Designing a minibinder against bacterial acylphosphatase

The target is a bacterial acylphosphatase: MHIARYFLISGRVQGVGYRYFAMRAANHYQLSGYVRNLISGQVEIIVEGQREAIEGFKKELAAGPYHAQVVQLEEKVLEISGRYQGFRIDY

The starting binder is: MYSKELKKLLKKLAKKLKKKGLSPAVVVNKEEELPYTLFIVNKKTKEAEFIGYFDDKSFQKWIRKYLKQ

Here is the predicted structure of the unmutated complex.
């Protein structure tokens, strides 16, 4: 089942390689969308893809890269846009 | 997002887990009947363990039981 999700990640998640980690994980799960740093210090992610793939991706996000400490992920359901080709870091 | 009591319990949980080299990570989806998903992450290996889905009351109950150990 093809779905879309928004994630807002809080914790020590900027300046620790989180965006590249997210991009590698998204590519592994064949997900499209983007990741970006927010001024708040949080990381924002949108993904589209298969439900099971997004569940695996979510577990990866909860763990994060070695130097990150993820405290919370807020997840919201989105309607599928179909506008993303691949997954990119948005600066 | 968290109730006042749940916030307090989560802080206590984080402190106890830190002594074991672990940390809690919580996924929040307000649209779900059980909006909280708890993972426990090993800080060295970065392996995450899925613990369960909770609402406010069941999350508090689980944390209190864990803290008694």
């Amino acid at each position: 089942m093809h779905i879309a999700r928004y994630f807002l990640i809080s914790g020590r998640v900027q300046g620790v390689g989180y965006r590249y980690f997210a991009m590698r994980a998204a590519n592994h799960y064949q997900l499209s969308g983007y990741v970006r740093n927010l001024i708040s210090g949080q990381v924002e992610i949108i993904v589209e893809g298969q439900r099971e793939a997004i569940e695996g991706f979510k577990k990866e996000l909860a763990a994060g890269p070695y130097h990150a400490q993820v405290v919370q992920l807020e997840e919201k359901v989105l309607e599928i846009s179909g506008r993303y080709q691949g997954f990119r870091i948005d600066y | 997002m968290y109730s006042k009591e749940l916030k307090k319990l989560l802080k206590k949980l984080a402190k106890k887990l830190k002594k074991k080299g672990l940390s809690p990570a919580v996924v929040v989806n307000k649209e779900e009947e059980l909006p909280y998903t708890l993972f426990i992450v090993n800080k060295k290996t970065k392996e995450a363990e899925f613990i369960g889905y909770f609402d406010d009351k069941s999350f508090q109950k689980w944390i209190r039981k864990y803290l008694k150990q």

All structures and binding outcomes here are computed predictions rather than measurements.

Q: If the binder carried Y2F, V41L and K44I, would its predicted binding get stronger?

A: No, it would weaken greatly, so the starting design remains the reference, meaning the best so far. In it, binder Tyr2 hydrogen-bonds to target Gln72, Val41 rests against target Ala63, and Lys44 grazes target Tyr66. The variant has no reliable modelled placement. Phenylalanine lacks tyrosine's hydrogen-bonding hydroxyl, but any of the swaps could be responsible.

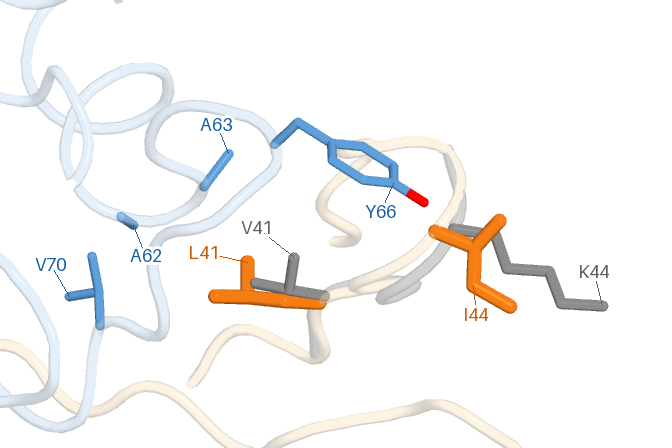
V41L and K44I overlaid on the reference pose, with old side chains gray, new ones orange, and target Ala62, Ala63, Tyr66 and Val70 blue. Here and below, any dashes link polar atoms that lie close in one sampled model; the text counts only contacts that most of the models share.

Q: Does a variant with P24W, A25I and A48D gain or lose predicted affinity compared with the reference?

A: It loses a great deal. Binder Pro24 lightly touches target Val70 and Val71, while Ala25 and Ala48 sit against the target helix at Ala62 and Lys59. With larger side chains at these positions, no convincing complex emerges. Crowding is plausible, though no swap is tested alone.

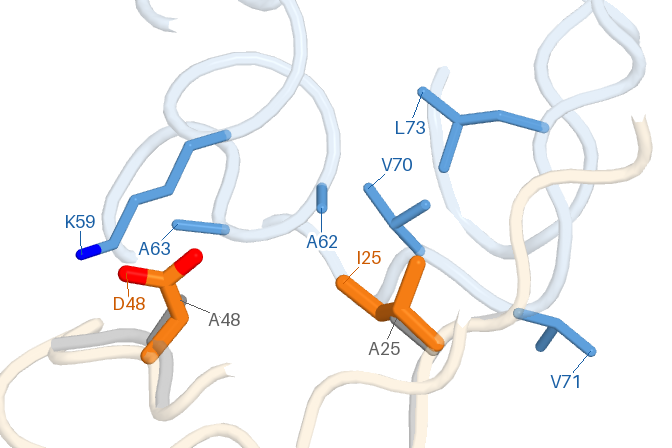
A48D and A25I overlaid on the reference pose, near target Lys59, Ala62 and Val70.

Q: Do Y2W, E31Q and K46R make this a weaker binder in the prediction?

A: Yes, weaker. Binder Trp2 keeps tyrosine's contacts with target Gln72, and Gln31 turns a faint touch on target Val77 into packing and a hydrogen bond to its backbone. However, binder Lys46 hydrogen-bonds to the backbone of target Ala63, Pro65 and Ala68, whereas Arg46 bonds to Ala63 and Gly64. Binder Val26 also loses its backbone bond to target Val71. These losses may outweigh the gain.

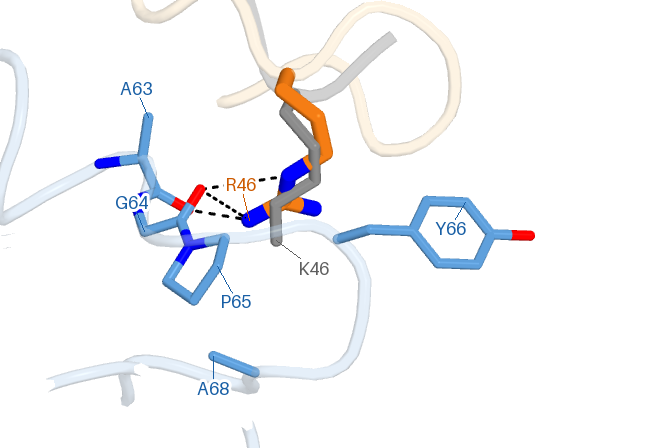
K46R beside target Ala63, Gly64, Pro65, Tyr66 and Ala68.

Q: True or false: V28Y would boost the binder's predicted affinity?

A: False; it goes down. Val28, in the binder's first strand, pairs through its backbone with target Leu73 and Glu75 and leans on target Gln72. Tyrosine preserves the pairing but loses the Gln72 contact, suggesting that compact valine fits better. A new hydrogen bond from binder Glu31 to the backbone of target Val77 does not make up the difference.

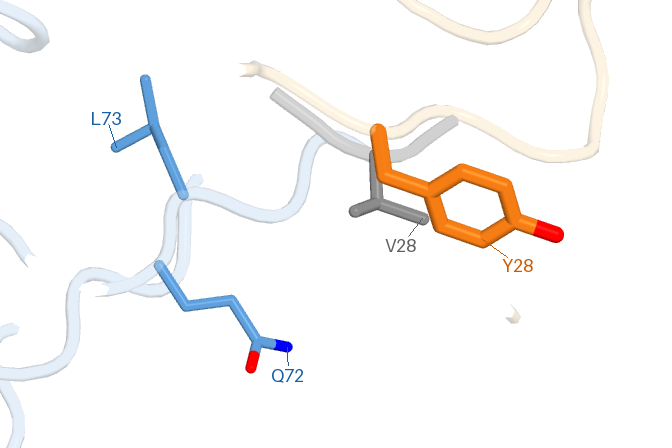
V28Y beside target Gln72 and Leu73.

Q: If the binder carried K46S, would its modelled binding get stronger?

A: No, it would weaken sharply. From the binder's third strand, Lys46 reaches the backbone where a target helix runs into a loop, and lies against target Pro65 and Tyr66. Serine only brushes target Ala63 and Gly64, so it is probably too short. Binder Val26 and Phe39 also lose contacts with target Val71 and Ala62, respectively, although binder Lys30 gains a salt bridge to target Glu74.

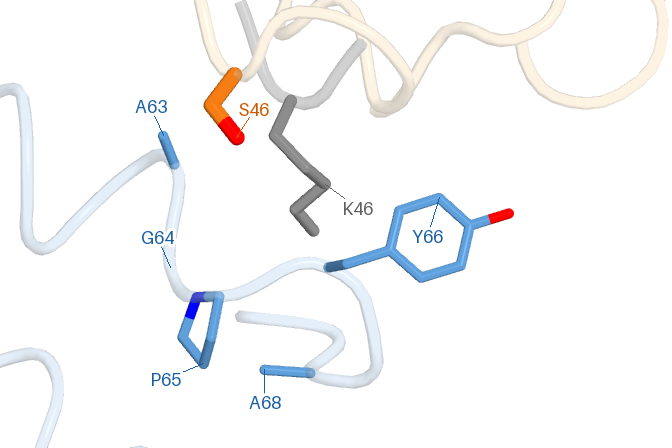
K46S beside target Ala63, Gly64, Pro65, Tyr66 and Ala68.

Q: Does the F39A variant gain or lose predicted affinity against the reference?

A: It loses heavily. Phe39, in the binder's second strand, covers Lys59 and Ala62 of the target helix. With alanine, the binder cannot be placed with confidence. This lone swap suggests that the ring supplies nonpolar contact that a methyl group cannot replace.

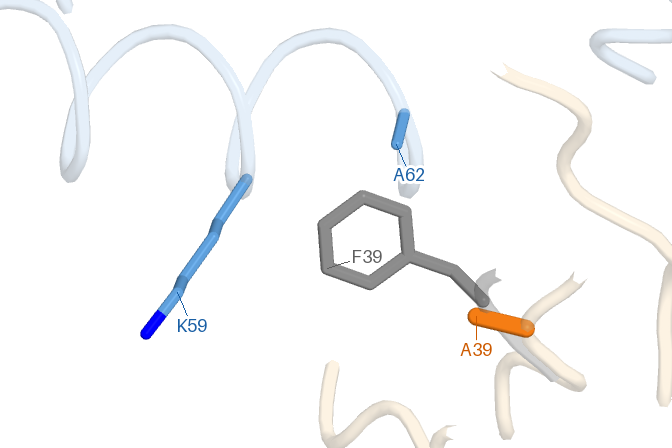
F39A beside target Lys59 and Ala62.

Q: Are F39Q, K44Y and K46Y together expected to make the binder weaker?

A: Yes, far weaker. This step replaces both the binder's Phe39 ring on the target helix and its Lys46 amine at the adjoining loop, along with Lys44, which hardly meets target Tyr66. The new contacts are too uncertain to read. Earlier steps make positions 39 and 46 the likelier causes.

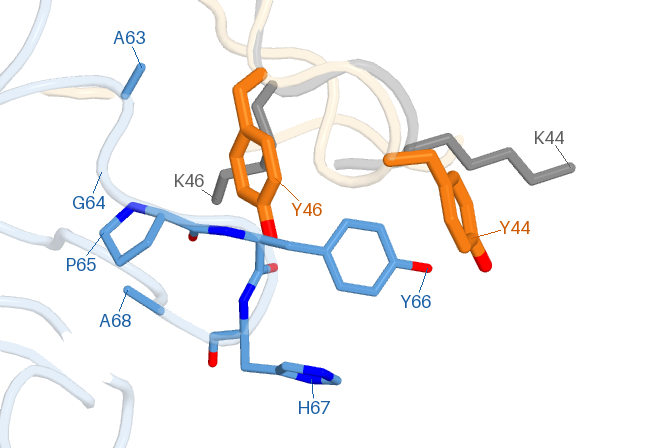
K46Y and K44Y overlaid on the reference pose, near target Ala63 through Ala68.

Q: True or false: V26A would raise the computed affinity?

A: False; it falls steeply. Binder Val26, in the first strand, forms backbone hydrogen bonds with target Val71 and Leu73, while Ala26 merely skims Leu73. Binder Tyr2 also loses its hydrogen bond to target Gln72, and Val28 its packing there. Valine branches close to the backbone and favors an extended strand, so it may hold this segment in shape for pairing.

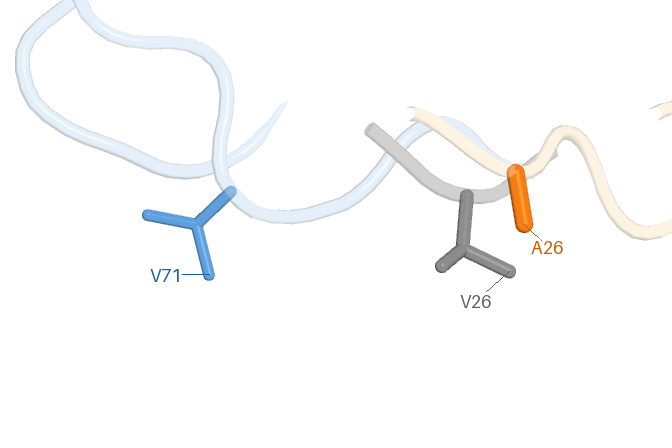
V26A beside target Val71.

Q: If the binder carried N29R, would its predicted binding get stronger?

A: Yes, it would, and this variant becomes the reference. Binder Asn29, in the loop after the first strand, rests against target Glu75. Arginine keeps that contact and adds a salt bridge, while binder Lys30 gains one with target Glu74. Pairing with these acidic residues apparently outweighs placing Arg29 near the target's positive Arg5 and Lys58.

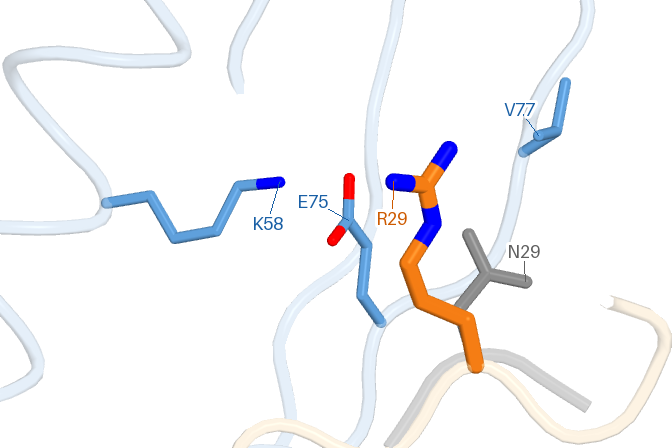
N29R beside target Lys58, Glu75 and Val77.

Q: Does R29M gain or lose predicted affinity compared with this new reference?

A: It loses by a wide margin. Binder Met29 still lies against target Glu75 but cannot form arginine's salt bridge. Removing the charge near target Arg5 and Lys58 does not compensate, suggesting that in this reference the attraction matters more than the repulsion.

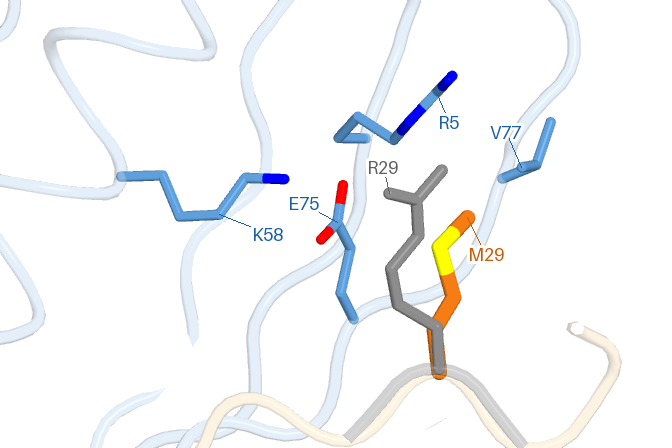
R29M beside target Arg5, Lys58, Glu75 and Val77.

Q: Does R29Q weaken the modelled binding?

A: Yes, though less severely than methionine. Binder Gln29 keeps contact with target Glu75 without the salt bridge, and the backbone of binder Ala48 gains a hydrogen bond to target Lys59. A neutral polar group seems an incomplete substitute for charge here, so the reference keeps Arg29.

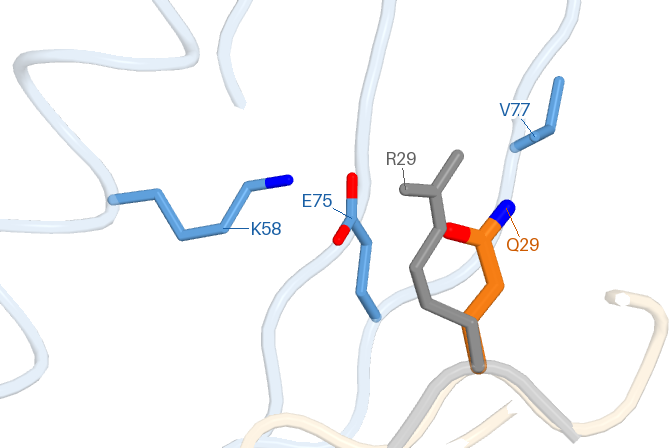
R29Q beside target Lys58, Glu75 and Val77.

Q: True or false: S23F would boost the predicted affinity?

A: False; it stays about level, and the swap is not kept. Ser23, in the binder's first strand, scarcely reaches target Gln69, whereas phenylalanine settles against both Gln69 and Val70. The added contact brings no clear benefit, for reasons the structure does not reveal.

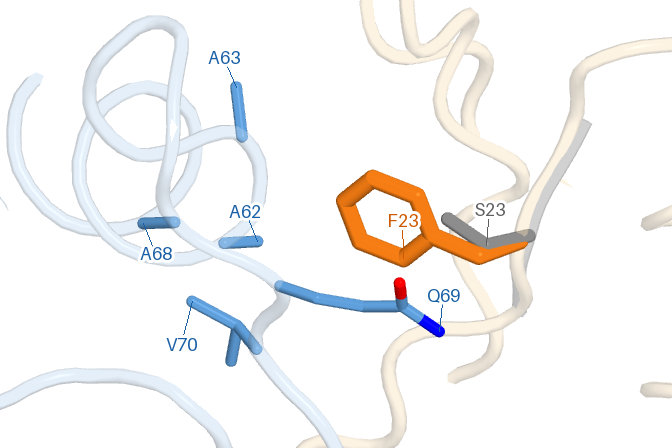
S23F beside target Ala68, Gln69 and Val70.

Q: If the binder carried K46F, would it be expected to bind more tightly?

A: No, much more weakly. In the reference, binder Lys46 hydrogen-bonds to the backbone of target Ala63 and Ala68 and lies along Pro65 and Tyr66. Phenylalanine's side chain cannot donate such bonds, and the variant finds no dependable placement. Together with the serine and arginine results, this points to a need for lysine's reach and compact charged tip.

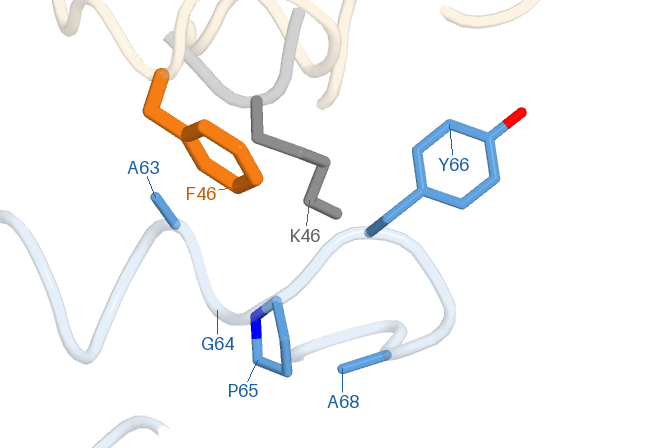
K46F beside target Ala63, Gly64, Pro65, Tyr66 and Ala68.

Q: Does the V28H variant gain or lose computed affinity relative to the reference?

A: It loses a great deal. Binder Val28 pairs with target Leu73 and Glu75 and touches Gln72, but with histidine the whole complex becomes uncertain. Both rings tried here do worse than valine, consistent with a preference for a small, branched, nonpolar side chain.

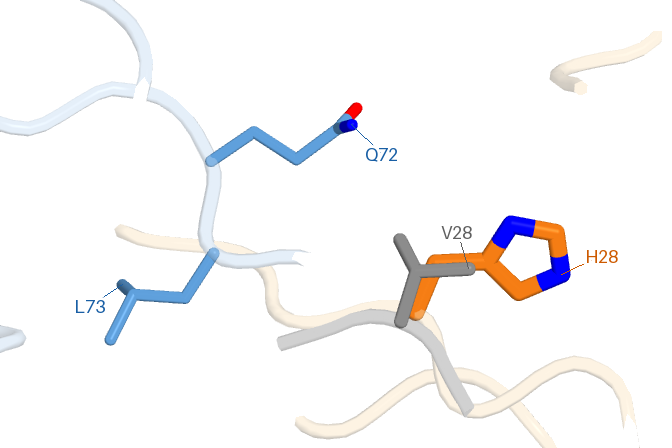
V28H overlaid on the reference pose, near target Gln72 and Leu73.

Q: Does V26S make this a weaker binder in the prediction?

A: Yes, far weaker. Binder Val26 pairs with target Val71 and Leu73, while the serine variant yields no trustworthy arrangement. Like alanine, serine has the backbone groups needed for pairing but lacks valine's branching and nonpolar bulk, which probably support the strand.

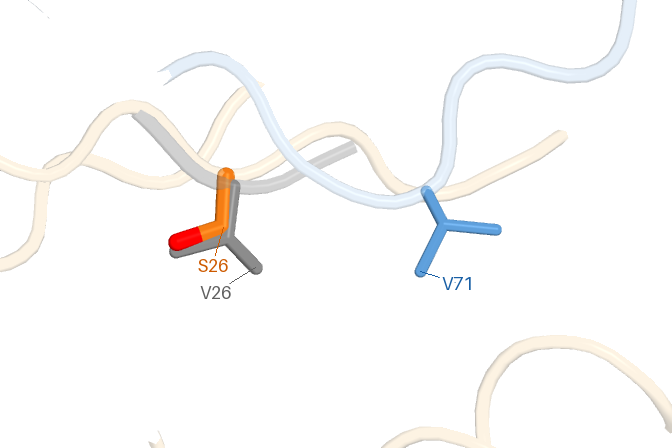
V26S beside target Val71.

Q: True or false: P24A would increase the predicted affinity?

A: True, it goes up, and Ala24 joins Arg29 in the reference. Like proline, binder Ala24 only grazes target Val70 and Val71. Elsewhere, binder Ser23 now rests against target Gln69, and Arg29 is no longer close to target Arg5. Proline restricts the backbone, so removing it may let the first strand settle better; the position's own contacts do not explain the gain.

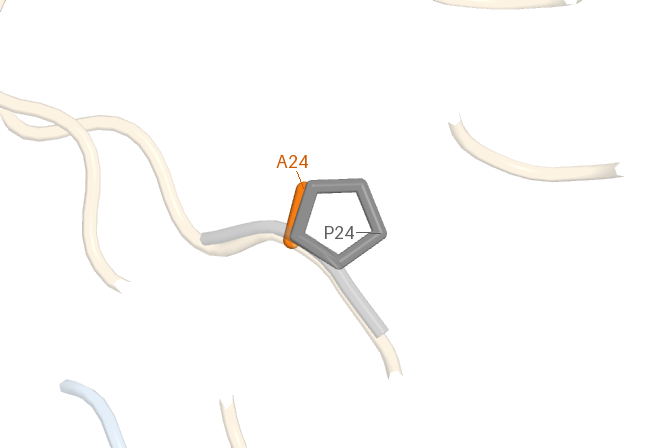
P24A in the binder, with no target residue close enough to be drawn.

Q: If the binder carried A14R, S23F and R29M, would its predicted binding get stronger?

A: Yes, it would, and all three swaps are kept. In the binder's first helix, Ala14 has no steady target contact, but Arg14 hydrogen-bonds to the backbone of target Val71. Binder Phe23 extends serine's contact with target Gln69 to Val70. Binder Met29 stays against target Glu75 and removes a positive charge near target Lys58.

Earlier, S23F alone is neutral and R29M alone is very costly. In the Ala24 reference, however, Arg29 shows no clear salt bridge to target Glu75, so replacing it may cost less. Arg14 may well help, but this step cannot separate the contributions.

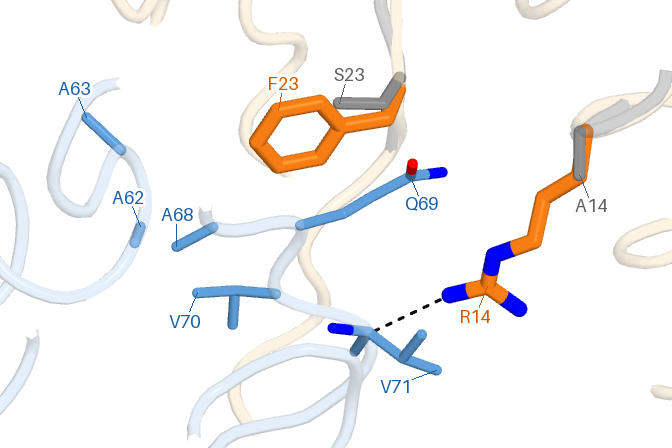
S23F and A14R beside target Gln69, Val70 and Val71.

The best design overall carries A14R, S23F, P24A and N29M relative to the start. It is predicted to bind far better, with a confidently modelled interface.

Its sequence is: MYSKELKKLLKKLRKKLKKKGLFAAVVVMKEEELPYTLFIVNKKTKEAEFIGYFDDKSFQKWIRKYLKQ

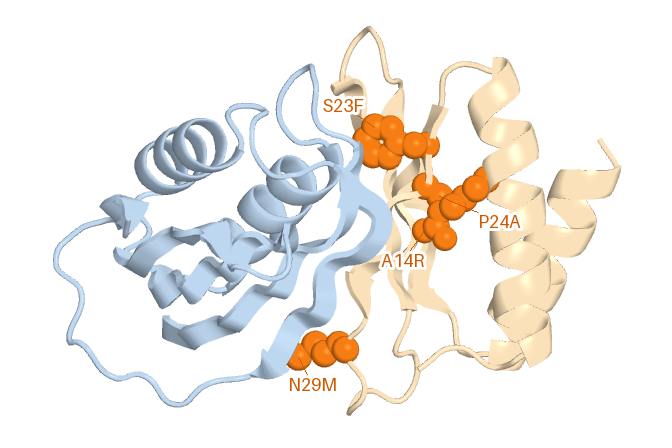
The whole final complex, with the target pale blue, the binder pale orange and side chains that differ from the start as orange spheres.

For this target, the predictions favor a binder strand that pairs with the backbone of target Val71, Leu73 and Glu75. Binder positions 26 and 28 carry that pairing, and valine does best among the residues tried at both. Alanine is preferred to proline at binder position 24.

Along the target helix and its following loop, the predictions favor binder Phe39 as a broad nonpolar cover for target Lys59 and Ala62, and binder Lys46 as a long hydrogen-bond donor to the backbone of target Ala63, Pro65 and Ala68. Binder Tyr2, Ala25, Val27, Val41 and Ala48 also line the interface, but none is changed alone, so their needs are less certain.

At the edges, preferences depend on context. Binder Arg29 is favored where it forms a salt bridge with target Glu75, while Met29 does well in the company of Arg14, Phe23 and Ala24, with binder Lys30 pairing with target Glu74. The predictions argue against shrinking binder Val26 or Phe39, putting a ring at position 28, replacing Lys46, or enlarging positions 24, 25 and 48 together.